The target is a GIY-YIG nuclease family protein from Vibrio. Its site combines a helical surface with neighbouring loops rich in aromatic and basic side chains, and the binder is a 63-residue minibinder.

Target sequence: MQLLDEEWKGWSEWYRLTEVDLRAIPTDVAGTYIIACNESLSRAHGADDQGVLDIGESGNLRGRIRAFKRCATGESKKGHMAGWRYFSLGYHEIHPFESLWVCYRICDDKDAAYREEGRLLRAYVEQHYELPPLNYKFNWSQSESKKEAV

Starting binder: DLYEKLPKEESLKFVIEVYGDNDFSKKARELLVLWFDDEGNDGYVTKGDVLYFVKISEPLILI

At the start, binder Leu31 and Leu60 lie against target Trp84, while binder Trp35, Tyr52, Phe53 and Ile56 gather around target Tyr136. Each variant is compared with the reference, meaning the best design so far. All structures and binding effects here are computed, not measured, and may be mistaken.

## Positions 31 and 49

Lysine in place of Leu31, with glutamate in place of Asp49, gives a predicted loss. In the reference, Leu31 touches target Trp84, and Asp49 lies against target Lys137 while hydrogen bonding to Trp140. The variant cannot be placed reliably, but either a charge at a hydrophobic contact or an overlong acid could be responsible.

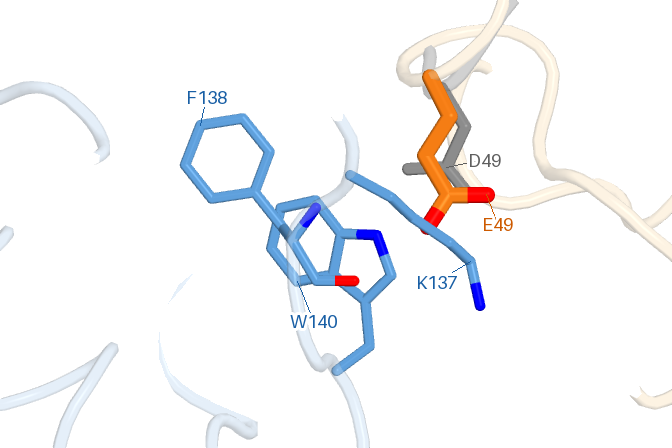
Glutamate (new, orange) in place of Asp49 (old, gray), overlaid on the reference pose, with target Lys137, Phe138 and Trp140 in blue. The close-ups each come from a single predicted structure, whose polar contacts are dashed; some don't hold up in repeat predictions, and the text doesn't count them.

## Positions 39 and 42

With aspartate in place of Glu39 and glutamate in place of Asp42, the modelled interaction gets weaker. Glu39 forms a salt bridge with target Arg64, whereas Asp42 only grazes target Tyr114. Charge is conserved, so reach may matter, though no dependable pose emerges to confirm it.

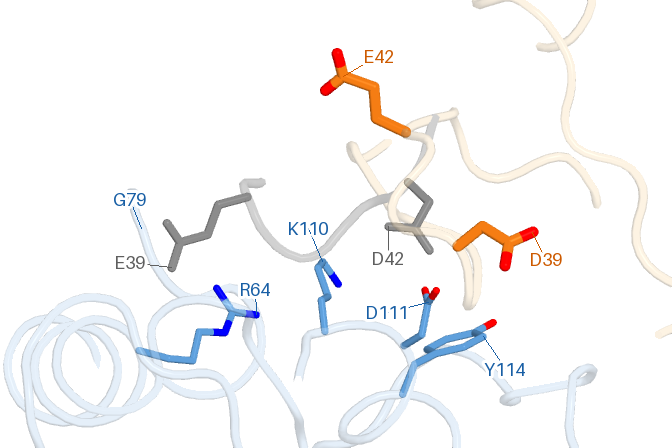
Aspartate in place of Glu39 and glutamate in place of Asp42, overlaid on the reference pose near target Arg64 and Tyr114.

## Position 38

Leucine in place of Asp38 brings a predicted loss. The aspartate pairs with target Arg64 and hydrogen bonds to the backbone of target Met81. Leucine is similar in size but its side chain can do neither, which is the likely cost; the new pose is uncertain.

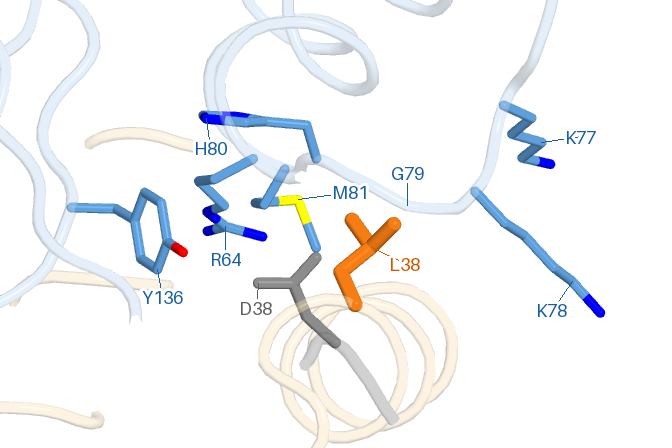
Leucine in place of Asp38, overlaid on the reference pose near target Arg64, Met81 and Tyr136.

## Positions 42 and 44

Tryptophan in place of Asp42 and glutamate in place of Tyr44 weaken the modelled interaction. The original residues merely brush target Tyr114 and Lys137, respectively, and the variant has no trustworthy pose, so the contacts leave this unexplained.

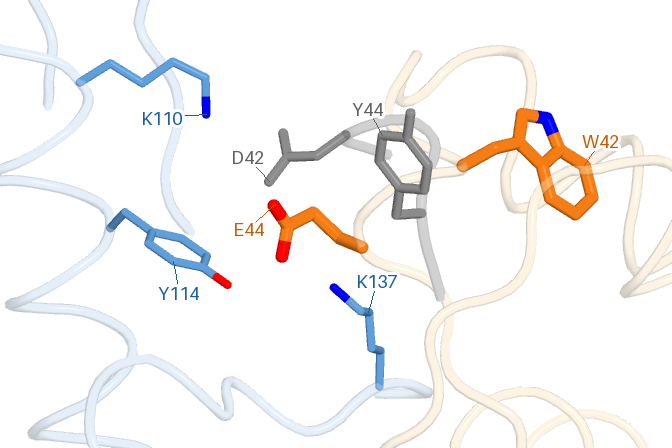
Tryptophan in place of Asp42 and glutamate in place of Tyr44, overlaid on the reference pose near target Lys110, Tyr114 and Lys137.

## Positions 34 and 48

Isoleucine in place of Leu34, with phenylalanine in place of Gly48, yields a predicted gain. On helix 2, Ile34 settles against target Met81, which leucine hardly reached. On helix 3, Phe48 meets target Phe138 and Trp140, where glycine made no lasting contact, and binder Tyr3 also reaches that tryptophan. Added hydrophobic packing probably helps, though the two contributions cannot be separated. Both mutations enter the reference.

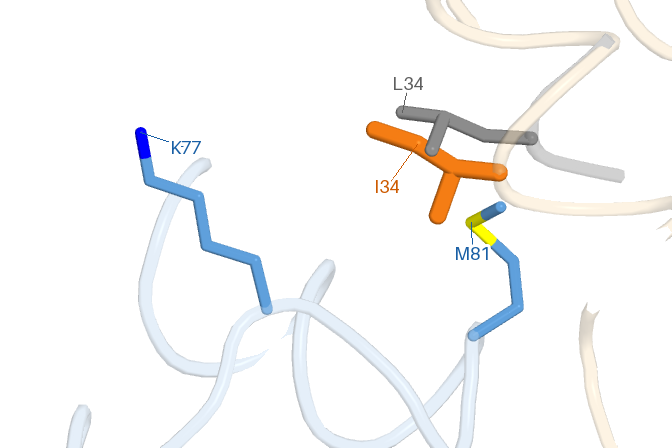
Isoleucine in place of Leu34, with target Lys77 and Met81.

## Positions 35 and 63

With alanine in place of Trp35 and glutamine in place of Ile63, the modelled interaction gets stronger. Trp35 lay against target Tyr136 and Lys137; now the binder shifts and Ala35 touches target Trp140. At the previously unengaged C-terminus, Gln63 hydrogen bonds to target Ser88. Binder Asp38 trades its salt bridge for backbone-mediated hydrogen bonds with target Arg64 and Gly79. Less bulk, the new polar contacts or both could account for the gain, and both mutations are carried forward.

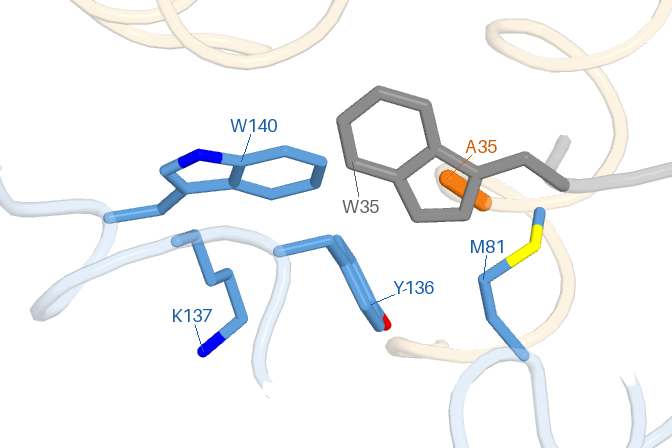
Alanine in place of Trp35, with target Met81, Tyr136, Lys137 and Trp140.

## Positions 38 and 46

Leucine in place of Asp38, now with tyrosine in place of Thr46, produces a large predicted loss. Asp38 was hydrogen bonded to the target backbone from Gly79 to Met81. In the shifted pose, Leu38 lies against target Trp84 and Arg85, Tyr46 finds target Asn139, and binder Ile34 leaves target Met81. As with leucine alone, a polar anchor seems to have been removed.

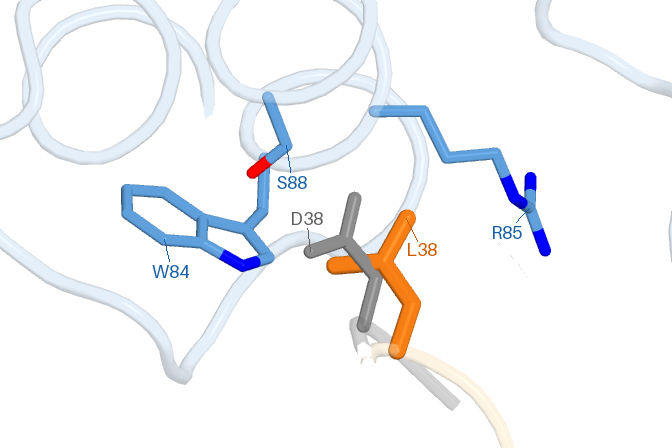
Leucine in place of Asp38, with the reference overlaid on the new pose near target Trp84, Arg85 and Ser88.

## Positions 5 and 44

Glutamine in place of Lys5 and isoleucine in place of Tyr44 make the modelled interaction much weaker. Both original loop residues skim target Gln142, and Tyr44 also skims target Trp140. With no reliable pose for the variant, such light contacts do not explain the loss.

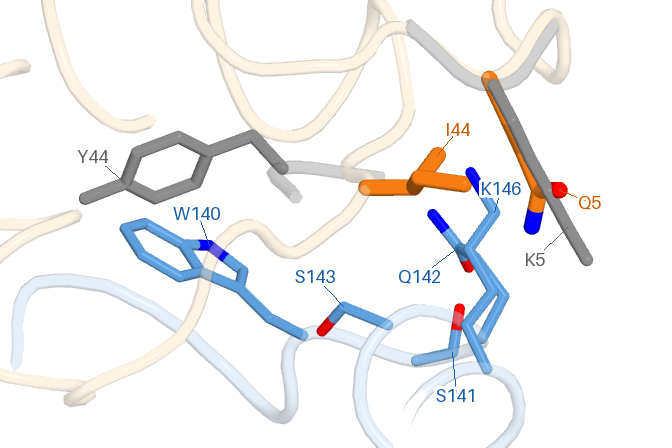
Glutamine in place of Lys5 and isoleucine in place of Tyr44, overlaid on the reference pose near target Trp140 and Gln142.

## Positions 39 and 53

For lysine in place of Glu39 with valine in place of Phe53, the predicted loss is large. Glu39, although close to target Glu57, forms salt bridges with target Arg64 and Lys137, and Phe53 rests on target Tyr136 and Trp140. The variant's placement is unresolved, but charge reversal and the missing ring are both plausible causes.

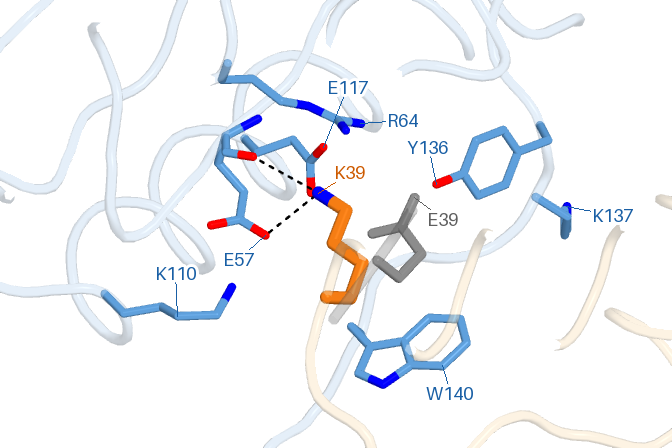
Lysine in place of Glu39, with target Glu57, Arg64 and Lys137.

## Positions 41 and 46

Serine in place of Asn41 and leucine in place of Thr46 leave the modelled interaction essentially unchanged. The hydrogen bond from Asn41 to target Ser143 disappears, while Leu46 picks up target Trp140 as the pose shifts. These changes may offset each other, and the reference stays.

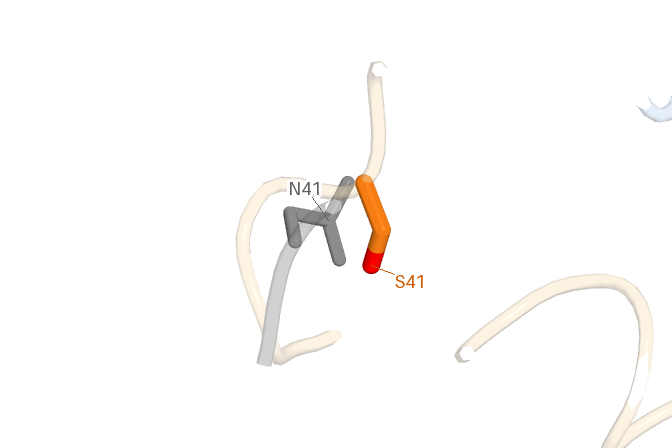
Serine in place of Asn41, with the reference overlaid on the new pose and no target residue near enough to draw.

## Position 49

Tyrosine in place of Asp49 causes a large predicted loss. The aspartate sat against target Trp140, but the tyrosine meets target Ala123 and Gln127 in a different pose altogether. The original arrangement appears unable to accommodate a large ring instead of the short acid.

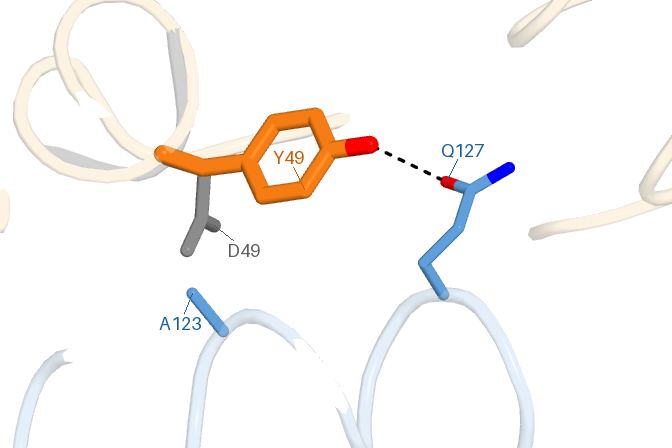
Tyrosine in place of Asp49, with the reference overlaid on the new pose near target Ala123 and Gln127.

## Positions 5 and 35

With leucine in place of Lys5 and phenylalanine in place of Ala35, the modelled interaction gets far weaker. Leu5 touches target Lys147, and Phe35 takes up the contacts with target Tyr136 and Lys137 that tryptophan once made. The binder shifts, and its Asp38 loses hydrogen bonds to target Arg64 and Gly79 while regaining the salt bridge. Bulk at 35 may hinder seating, although Leu5 could contribute.

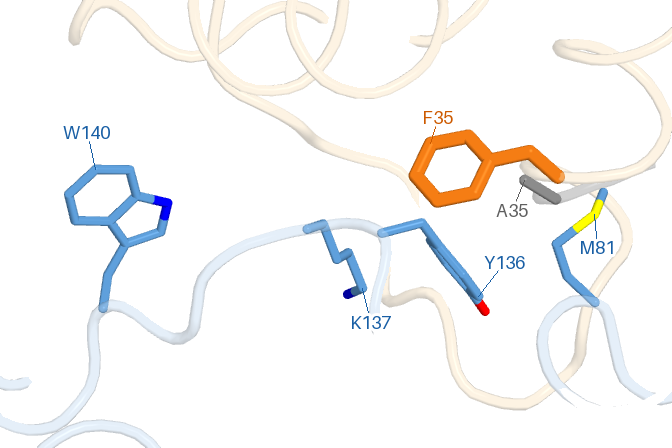
Phenylalanine in place of Ala35, with target Met81, Tyr136, Lys137 and Trp140.

## Positions 35 and 56

Tyrosine in place of Ala35, paired with glutamine in place of Ile56, results in a predicted loss. Tyr35 lies against target Met81, Tyr136 and Lys137, again in a shifted pose. Gln56 scarcely reaches target Arg85 and lacks the isoleucine's packing against target Tyr136. Either mutation could be at fault.

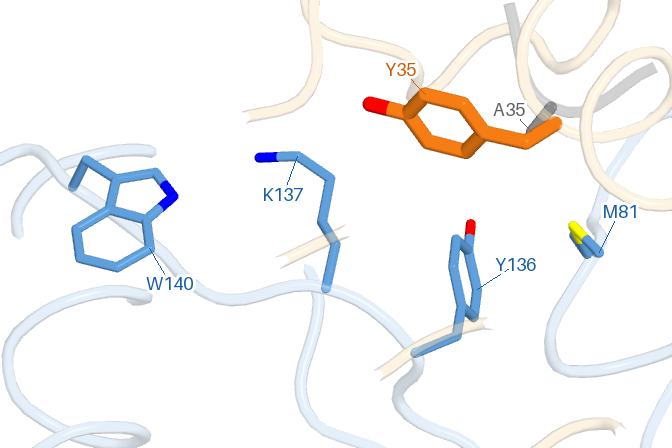
Tyrosine in place of Ala35, with target Met81, Tyr136, Lys137 and Trp140.

## Positions 39 and 60

Aspartate in place of Glu39 and isoleucine in place of Leu60 sharply weaken the modelled interaction. No convincing pose results. The shorter acid may struggle to reach target Arg64 and Lys137, and the beta-branched isoleucine may fit target Leu89 less well than leucine does.

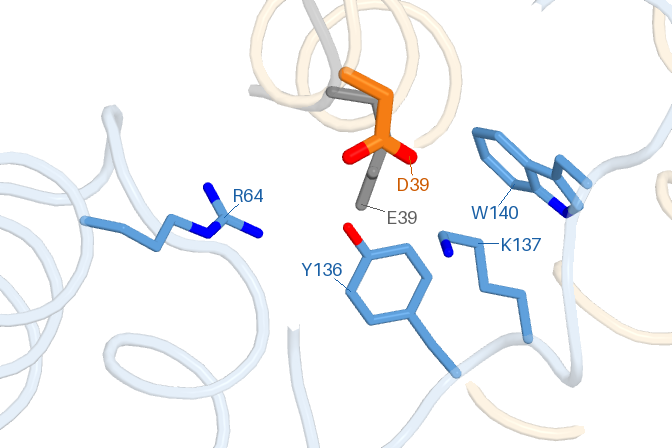
Aspartate in place of Glu39, overlaid on the reference pose near target Arg64, Tyr136, Lys137 and Trp140.

## Positions 5 and 49

Leucine in place of both Lys5 and Asp49 leads to a large predicted loss. In the reference, Lys5 only grazes target Gln142, while Asp49 contacts target Trp140. The variant cannot be positioned with confidence; its outcome fits a preference for aspartate at 49 without isolating it.

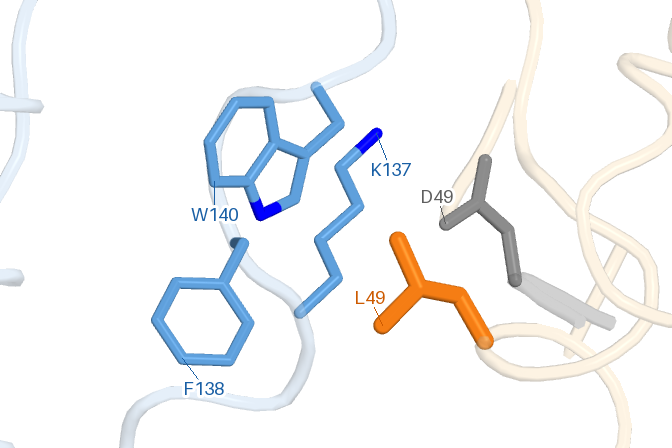
Leucine in place of Asp49, with target Lys137, Phe138 and Trp140.

## Position 45

Methionine in place of Val45 delivers a large predicted gain. Valine touched target Trp140, whereas methionine extends from the binder loop to target Tyr136 and Lys137. The pose adjusts, bringing binder Ile34 onto target Trp84 and letting binder Ala35 touch target Met81 and hydrogen bond through its backbone to target Tyr136. A longer, flexible hydrophobic chain probably suits the ring and the lysine's aliphatic stem. This variant becomes the reference.

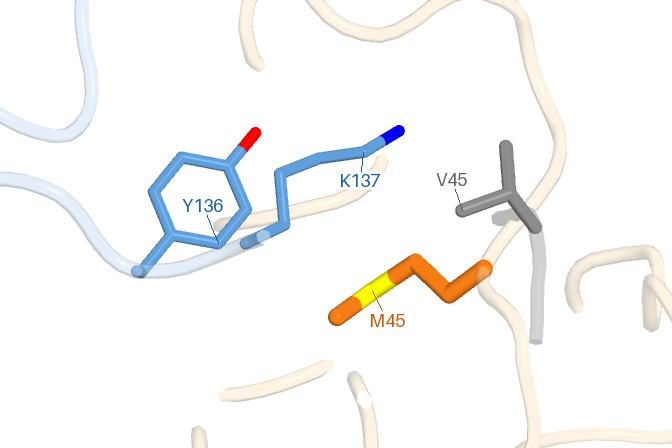
Methionine in place of Val45, with the previous reference overlaid on the new pose near target Tyr136 and Lys137.

## Positions 48 and 49

With leucine in place of Phe48 and valine in place of Asp49, the modelled interaction gets much weaker. Phe48 rested on target Phe138 and Trp140, but leucine only brushes the former. Val49 still touches target Lys137 but cannot reproduce the aspartate's hydrogen bonds to target Trp140 and the Phe138 backbone. Binder Asp42 and Tyr44 also let go of target Lys137 as the pose shifts. Lost packing and lost polar contacts may both count.

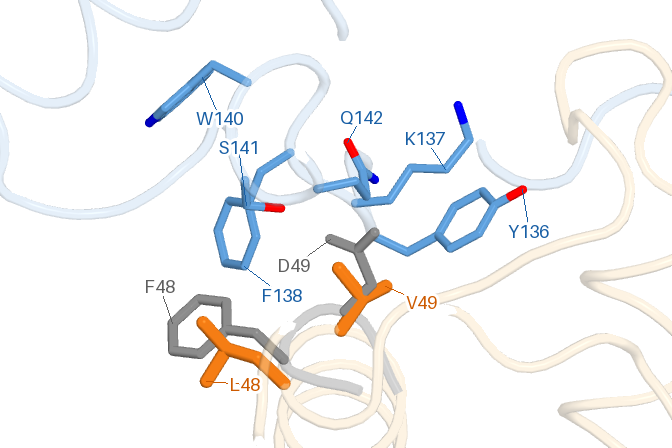
Leucine in place of Phe48 and valine in place of Asp49, with target Lys137, Phe138 and Trp140.

## What the target asks of a binder

The best design overall is the Met45 variant, which also carries Ile34, Ala35, Phe48 and Gln63 and shows a large predicted gain over the start.

Final binder: DLYEKLPKEESLKFVIEVYGDNDFSKKARELLVIAFDDEGNDGYMTKFDVLYFVKISEPLILQ

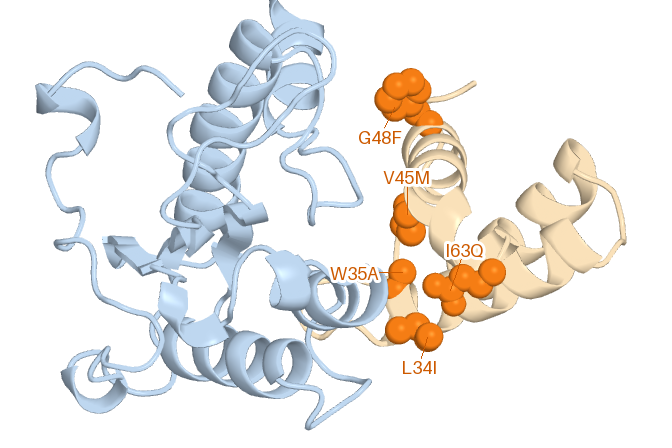
The final complex, with the target pale blue, the binder pale orange and side chains that differ from the start as orange spheres.

The predictions favor hydrophobic cover for the target loop from Tyr136 to Trp140. Methionine at binder position 45 has the clearest support, and it sits alongside aromatic rings at 48, 52 and 53 and isoleucine at 56. Aliphatic side chains at binder positions 31, 34 and 60 cover the helical patch of target Met81, Trp84 and Leu89. A small residue at binder position 35 appears preferable, though it never changes alone, and the value of binder Gln63 is uncertain because its hydrogen bonds are absent from the final interface.

They also favor short acids at binder positions 38 and 49, which hydrogen bond to the target backbone and engage target Arg64 and Trp140, respectively. Binder Glu39 seems worth keeping, although the evidence comes from paired mutations and its final contact is with target Gly79. On these predictions, the changes to avoid are hydrophobic replacements for either aspartate, a longer acid at 49, a shorter or positive side chain at 39, and a bulky ring at 35.